# Side-chain substitutions in a minibinder against a bacterial PilZ domain protein

The target, a bacterial PilZ domain-containing protein: MDRRRQPRVSALLPVRIWGIDANGLPFIQLATAMNISENGALLEGVRCPLRPGEVVDVQYNRMKAEFVVVWAGRAGTHHEGEIGLQSLPAQPCIWDAYLNRAYEFVGEG

The starting design, a 77-residue helical minibinder: SEEELVEEFRETFEEFLRKTKRTMARRYGIEVDVEEVLEKFSAIKSPEYYLKLYERFARIESVEEFLEELFRDPDEQ

Co-folded model of the target and the binder:
């Protein structure tokens, strides 16, 4: 395993998500990406049941990629409606422009 | 612009429908004609319509509700 960790960046990015939920129903909705990295995201506002292993398409601006759910908040807790995502292999980083801009501002001080 | 936003919503909705078609046929035995559905929405020029549409799809809890929303006449808002 690579010892280097991908840094997480706080964000509030509107995304569109779609796929097939854990009950086999198609879903499409808006959500918010709260924390992002090169290969992952934490989303909030997800109304359909998703479980680890489900695949979700995520679109930010005009870029999209497939992610797998790696974690889902339990109903009735303060994490309800949250999901953790990891991009599938060979998917583009849909956050590149945002991440590059965030790093440039910090680096230039 | 509103036109770009409508186009983005429509493109996303089309991709959603194409992804859905295989699952609906395989799991429920229901054929979804993606082109017929998309044609119904071709005259929609309002981003707000798509936002409400997405919200309605997010509340669906059964395949029957999904089909009702999918084939709902867009003029019945």
């Amino acid at each position: 395993m690579d010892r280097r960790r991908q840094p997480r960046v706080s964000a509030l990015l509107p995304v569109r998500i779609w796929g097939i939920d854990a009950n086999g129903l198609p879903f499409i909705q808006l959500a918010t990406a709260m924390n992002i990295s090169e290969n992952g995201a934490l989303l909030e506002g997800v109304r359909c049941p998703l479980r680890p292993g489900e695949v979700v398409d995520v679109q930010y601006n005009r870029m999209k990629a497939e992610f797998v759910v790696v974690w889902a908040g339990r109903a009735g807790t303060h994490h309800e409606g949250e999901i953790g995502l990891q991009s599938l292999p060979a998917q583009p980083c849909i956050w590149d422009a945002y991440l590059n801009r965030a790093y440039e501002f910090v680096g230039e001080g | 612009s509103e036109e770009e936003l409508v186009e983005e919503f429509r493109e996303t909705f089309e991709e959603f429908l194409r992804k859905t078609k295989r699952t609906m046929a395989r799991r429920y035995g229901i054929e979804v004609d993606v082109e017929e559905v998309l044609e119904k929405f071709s005259a929609i020029k309002s981003p707000e319509y798509y936002l409400k549409l997405y919200e309605r799809f997010a509340r669906i809890e059964s395949v029957e509700e999904f089909l009702e929303e999918l084939f709902r006449d867009p003029d019945e808002q």

The site lies mostly on the target's strands, where hydrophobic Trp18, Pro26, Phe27, Ile28 and Leu30 sit among charged residues such as Arg16, Asp57, Lys64 and Glu66. The binder meets it mainly with helices 1 and 3. All structures and outcomes here are computed, so experiments could show something different.

## Lys19 to Asn

In this binder, Lys19 to Asn sharply reduces predicted binding. In helix 1, Lys19 rests against the target's Gly19 and forms salt bridges with Asp57 and Glu66. The variant has no reliable pose, probably because short, neutral Asn cannot pair with those acids.

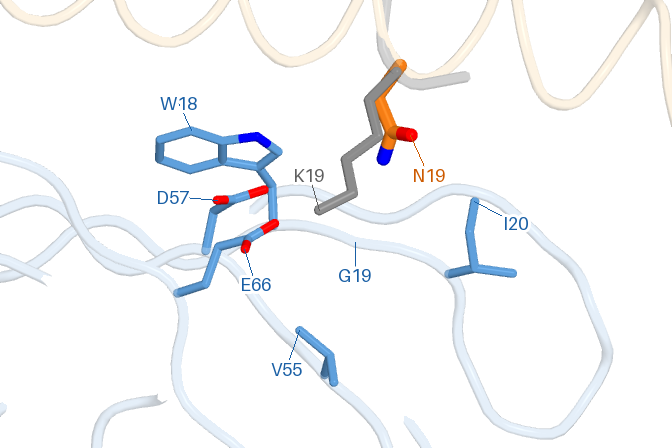
Lys19 to Asn near the target's Gly19, Asp57 and Glu66, with the old side chain gray, the new one orange and target residues blue. Throughout, dashed lines are the polar contacts of just the one model drawn; only those that persist from model to model count as bonds in the text.

## Glu15 to Gln

After Glu15 to Gln, predicted affinity is about level with the best design so far. This helix 1 residue still packs against the target's Trp18 and Lys64 but loses its salt bridge to Lys64, so that charge pair seems dispensable. With no gain, Glu15 stays.

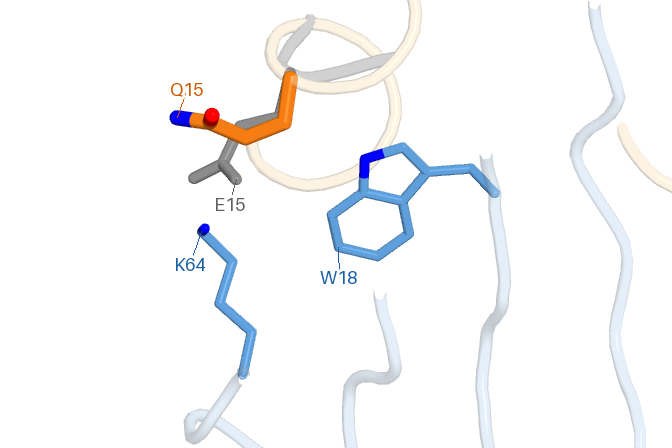
Glu15 to Gln beside the target's Trp18 and Lys64.

## Phe9 to Ile

Next is Phe9 to Ile, which hurts predicted binding. The helix 1 ring lies against the target's Arg16, whereas Ile only grazes it, and the binder's Glu8 and Tyr54 lose Arg16 too. A flat aromatic face may hold the arginine in place better than a branched chain.

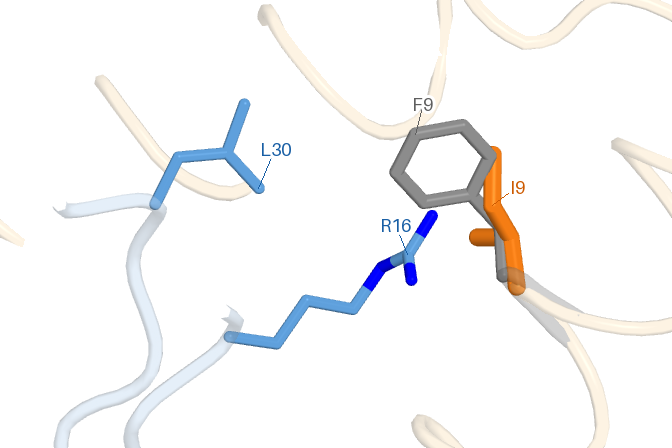
Phe9 to Ile near the target's Arg16 and Leu30.

## Met24 to Glu

With Met24 to Glu, the modelled interaction is severely undermined. Met24 in helix 1 covers the target's Pro26, and the variant finds no dependable pose. Burying a charge against that nonpolar ring is likely costly.

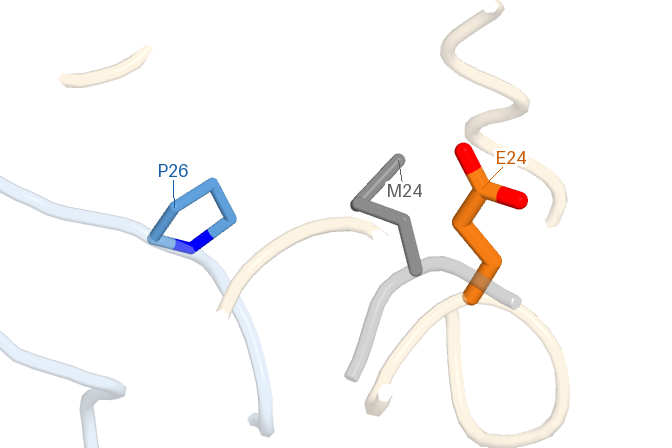
Met24 to Glu beside the target's Pro26.

## Tyr28 to Asn

Compared with the best design so far, the binder carrying Tyr28 to Asn loses predicted affinity. From helix 1, Tyr28 hydrogen bonds to the backbone of the target's Gly24. Asn, presumably too short, makes no lasting target contact, and binder Lys19 also loses its bridge to Glu66.

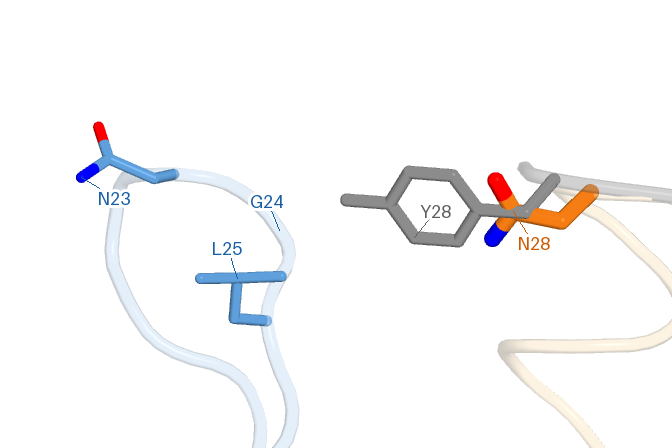
Tyr28 to Asn near the target's Asn23, Gly24 and Leu25.

## Phe16 to Asn

Against this target, Phe16 to Asn makes for a much worse predicted binder. Phe16 projects from helix 1 into the patch formed by the target's Trp18, Pro26, Phe27 and Ile28. Small, polar Asn probably leaves that patch unfilled, and no convincing pose emerges.

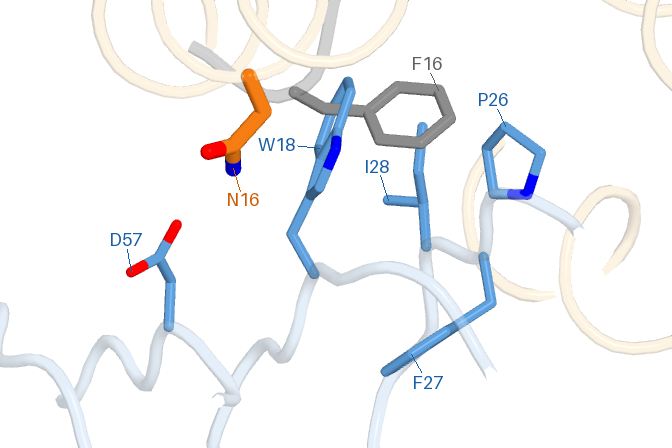
Phe16 to Asn among the target's Trp18, Pro26, Phe27 and Ile28.

## Thr23 to Pro, Phe57 to Leu and Val63 to Pro

Together, Thr23 to Pro, Phe57 to Leu and Val63 to Pro boost predicted binding. Pro23 in helix 1 keeps the packing on the target's Ile20, Leu57 in helix 3 touches Ile28 less than Phe did, and position 63 in helix 4 still only brushes Leu25.

Meanwhile, binder Tyr28 shifts its hydrogen bond from the backbone of Gly24 to that of Asn23 and gains packing on Leu25. That may help, but no single substitution can be credited. All three are carried forward.

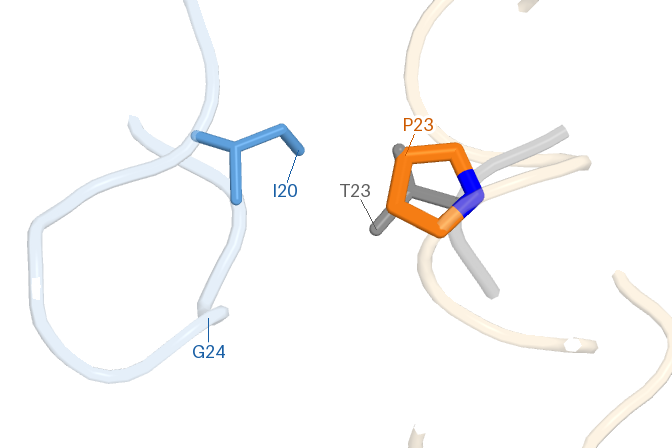
Thr23 to Pro near the target's Ile20 and Gly24.

## Phe16 to Tyr

After Phe16 to Tyr, predicted affinity falls far below that of the best design so far. Tyr touches the same target residues, Trp18, Pro26, Phe27 and Ile28, so the contacts don't explain the drop. Given the Asn result, my guess is that this patch tolerates polar groups poorly, even a hydroxyl.

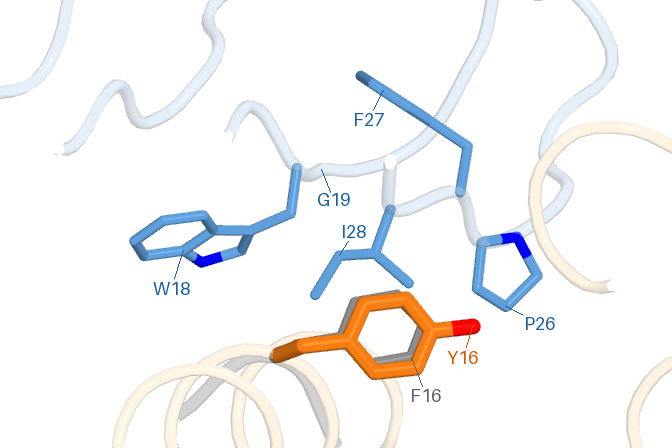
Phe16 to Tyr among the target's Trp18, Pro26, Phe27 and Ile28.

## Glu55 to Asp

Now take Glu55 to Asp, which helps predicted binding. Both acids make only marginal contact from helix 3 with the target's Arg47, leaving the gain unexplained. The shorter side chain may hold its charge in a more useful place. Asp55 is kept.

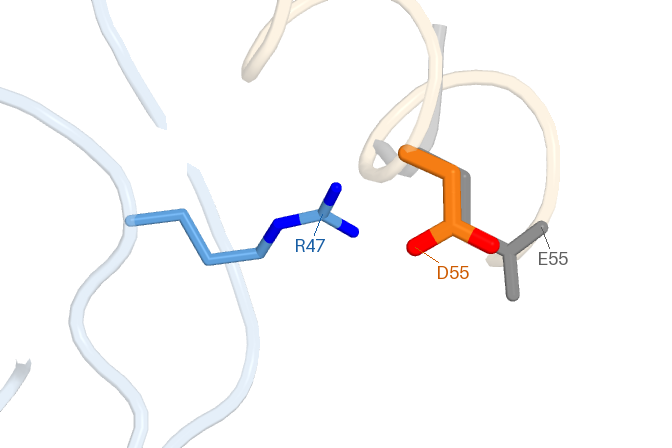
Glu55 to Asp beside the target's Arg47.

## Tyr54 to Asp

With Tyr54 to Asp, the modelled interaction weakens. Tyr54 in helix 3 spans the target's Ile28, Gln29 and Leu30, while Asp reaches only Gln29. Losing the hydrophobic contacts apparently outweighs a new hydrogen bond from the binder's Phe9 backbone to Arg16.

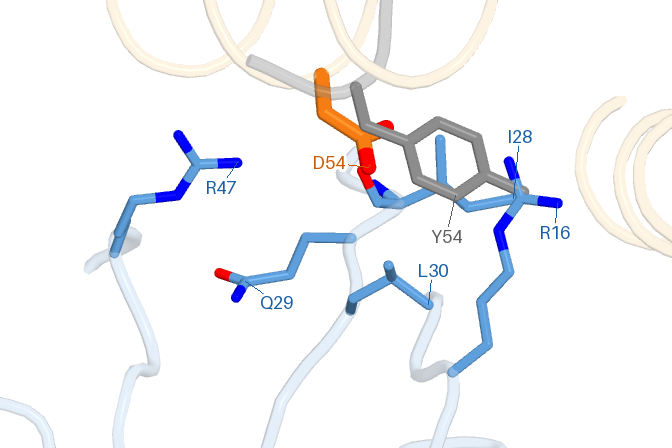
Tyr54 to Asp near the target's Ile28, Gln29 and Leu30.

## Phe66 to Met

Relative to the best design so far, Phe66 to Met brings a large loss of predicted affinity. Either side chain packs from helix 4 onto the target's Pro26, but contacts shift elsewhere: a few form, while binder Lys19 loses Glu66, Arg27 loses Gly24 and Tyr54 loses Gln29. The rigid ring may brace the binding face in a way flexible Met cannot.

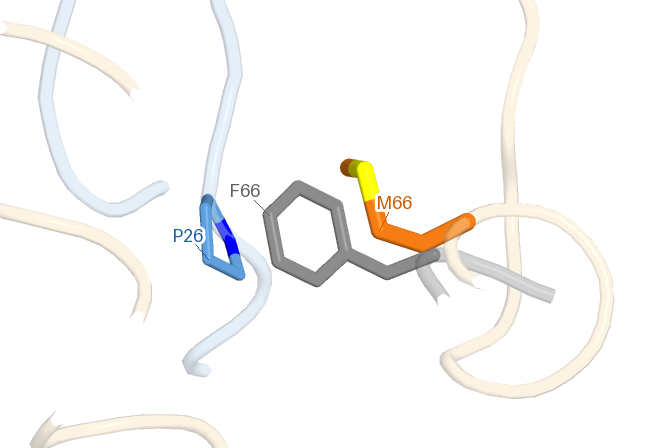
Phe66 to Met beside the target's Pro26.

## Pro23 to Leu, Tyr54 to Thr and Pro63 to Asp

Combining Pro23 to Leu, Tyr54 to Thr and Pro63 to Asp makes for a far worse predicted binder, with no trustworthy pose. The original residues meet the target's Ile20, the Ile28 to Leu30 stretch and, faintly, Leu25, respectively. Losing the Tyr ring is a plausible cause, though the prolines may matter too.

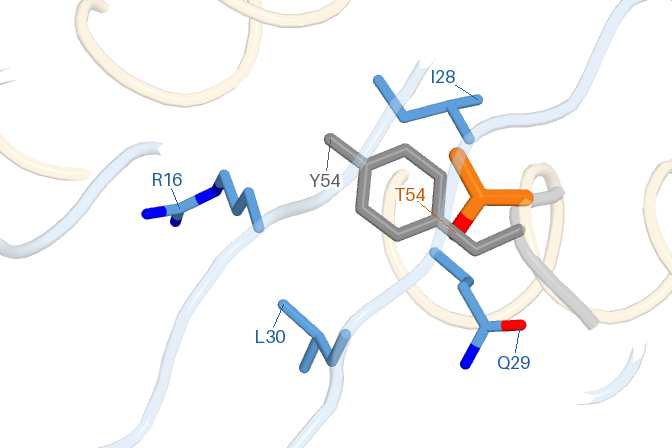
Tyr54 to Thr, laid onto the earlier design's pose, near the target's Ile28, Gln29 and Leu30.

## Leu51 to Phe, Asp55 to Glu and Ile60 to Val

In this binder, Leu51 to Phe, Asp55 to Glu and Ile60 to Val reduce predicted binding. Phe51 in helix 3 keeps the packing on the target's Leu30, Glu55 loses the light contact with Arg47, and Val60 in the following loop skims Leu25 but no longer Pro26. Undoing the helpful Asp55 likely contributes, though its share is unknown.

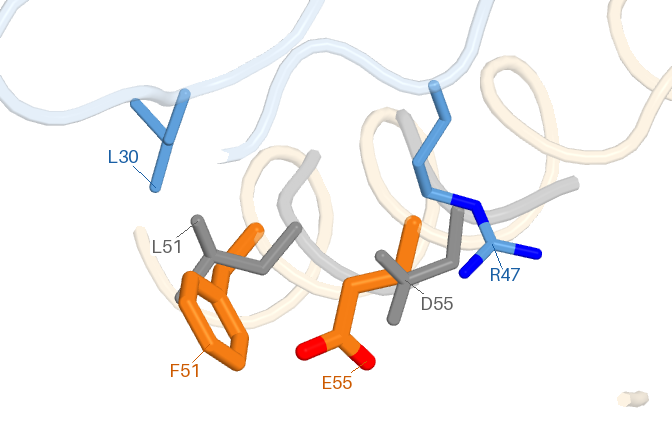
Leu51 to Phe and Asp55 to Glu near the target's Leu30 and Arg47.

## Thr12 to Glu, Tyr54 to Ile and Leu57 to Trp

After Thr12 to Glu, Tyr54 to Ile and Leu57 to Trp, predicted affinity drops steeply and the pose becomes uncertain. Thr12 in helix 1 packs on the target's Arg16 and Trp18 and hydrogen bonds to Gln59, a fit Glu could spoil. The Tyr54 ring is also gone, and bulky Trp might crowd the target's Ile28, so the cause can't be isolated.

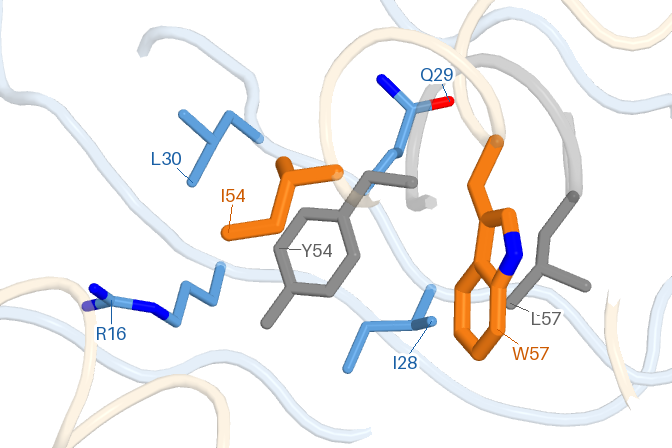
Tyr54 to Ile and Leu57 to Trp, laid onto the earlier design's pose, near the target's Ile28, Gln29 and Leu30.

## Glu8 to Ser

Consider Glu8 to Ser, which improves predicted binding. In the best design so far, this helix 1 Glu forms a salt bridge with the target's Arg16 and a hydrogen bond with Gln59. Ser instead hydrogen bonds to Arg16 through both side chain and backbone.

Binder Thr12 also gains a hydrogen bond to Arg16, and Leu57 packs on Ile28 and bonds to it backbone to backbone. The smaller residue may let the surfaces settle closer. Ser8 is carried forward.

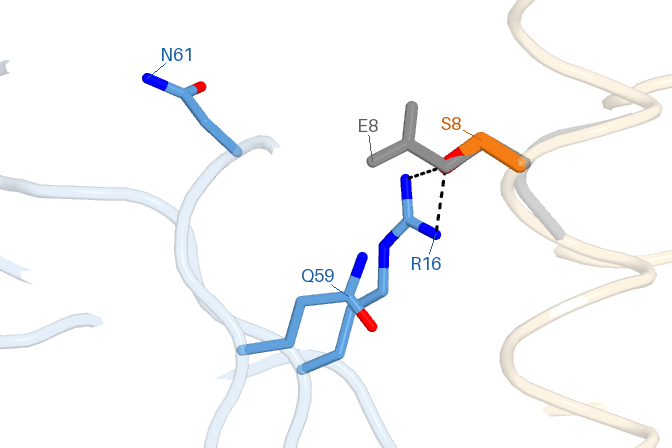
Glu8 to Ser near the target's Arg16 and Gln59.

## Tyr54 to Glu

With Tyr54 to Glu, the modelled interaction is undermined. Glu gains a salt bridge to the target's Arg16 and keeps Leu30, but gives up Ile28 and Gln29, while binder Ser8 and Thr12 lose some of their hold on Arg16. As with Asp, an acid seems a poor trade for the ring's broad packing.

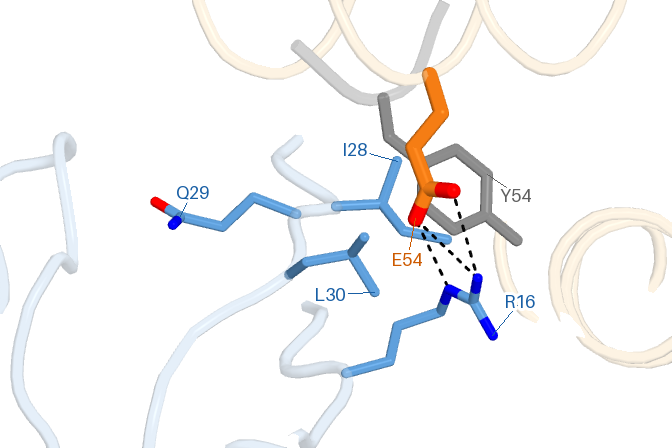
Tyr54 to Glu near the target's Arg16, Ile28, Gln29 and Leu30.

## What this target wants from a binder

The best design overall is: SEEELVESFRETFEEFLRKTKRPMARRYGIEVDVEEVLEKFSAIKSPEYYLKLYDRLARIESPEEFLEELFRDPDEQ

It carries Glu8 to Ser, Thr23 to Pro, Glu55 to Asp, Phe57 to Leu and Val63 to Pro, and is predicted to bind far better than the start. In its confidently modelled interface, Asp55 now forms a salt bridge with the target's Arg47.

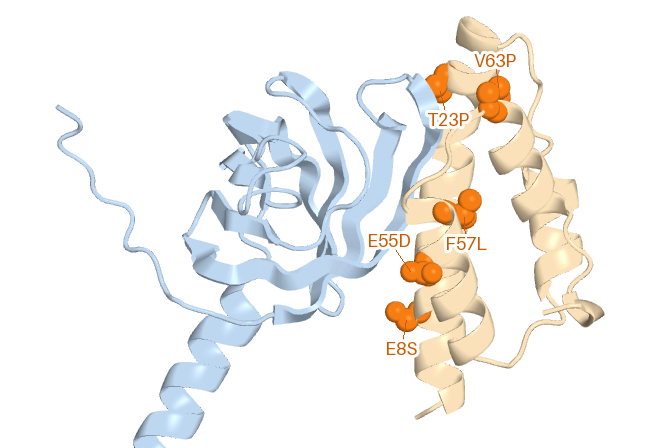
The final complex, with the target pale blue, the binder pale orange and side chains that differ from the start as orange spheres.

The predictions favor a nonpolar center, with binder Phe16 on the target's Trp18 and Pro26 to Ile28 patch, and Met24 and Phe66 on Pro26. Around it they favor aromatic rings: Phe9 against Arg16, Tyr28 reaching Asn23 and Leu25, and Tyr54 across Ile28 to Leu30. The preferred polar contacts are Lys19 to the target's Asp57 and Glu66, small Ser8 alongside Thr12 at Arg16, and short Asp55 near Arg47. Pro23, Leu57 and Pro63 are supported only as a group, and position 15 accepts Gln.

They disfavor polar groups at binder position 16, acids at 24 or 54, Asn at 19 or 28, and replacing the rings at 9 or 66 with Ile or Met, respectively. Salt bridges need judging one by one, since the modelled design improves on giving one up at position 8 and worsens on gaining one at 54.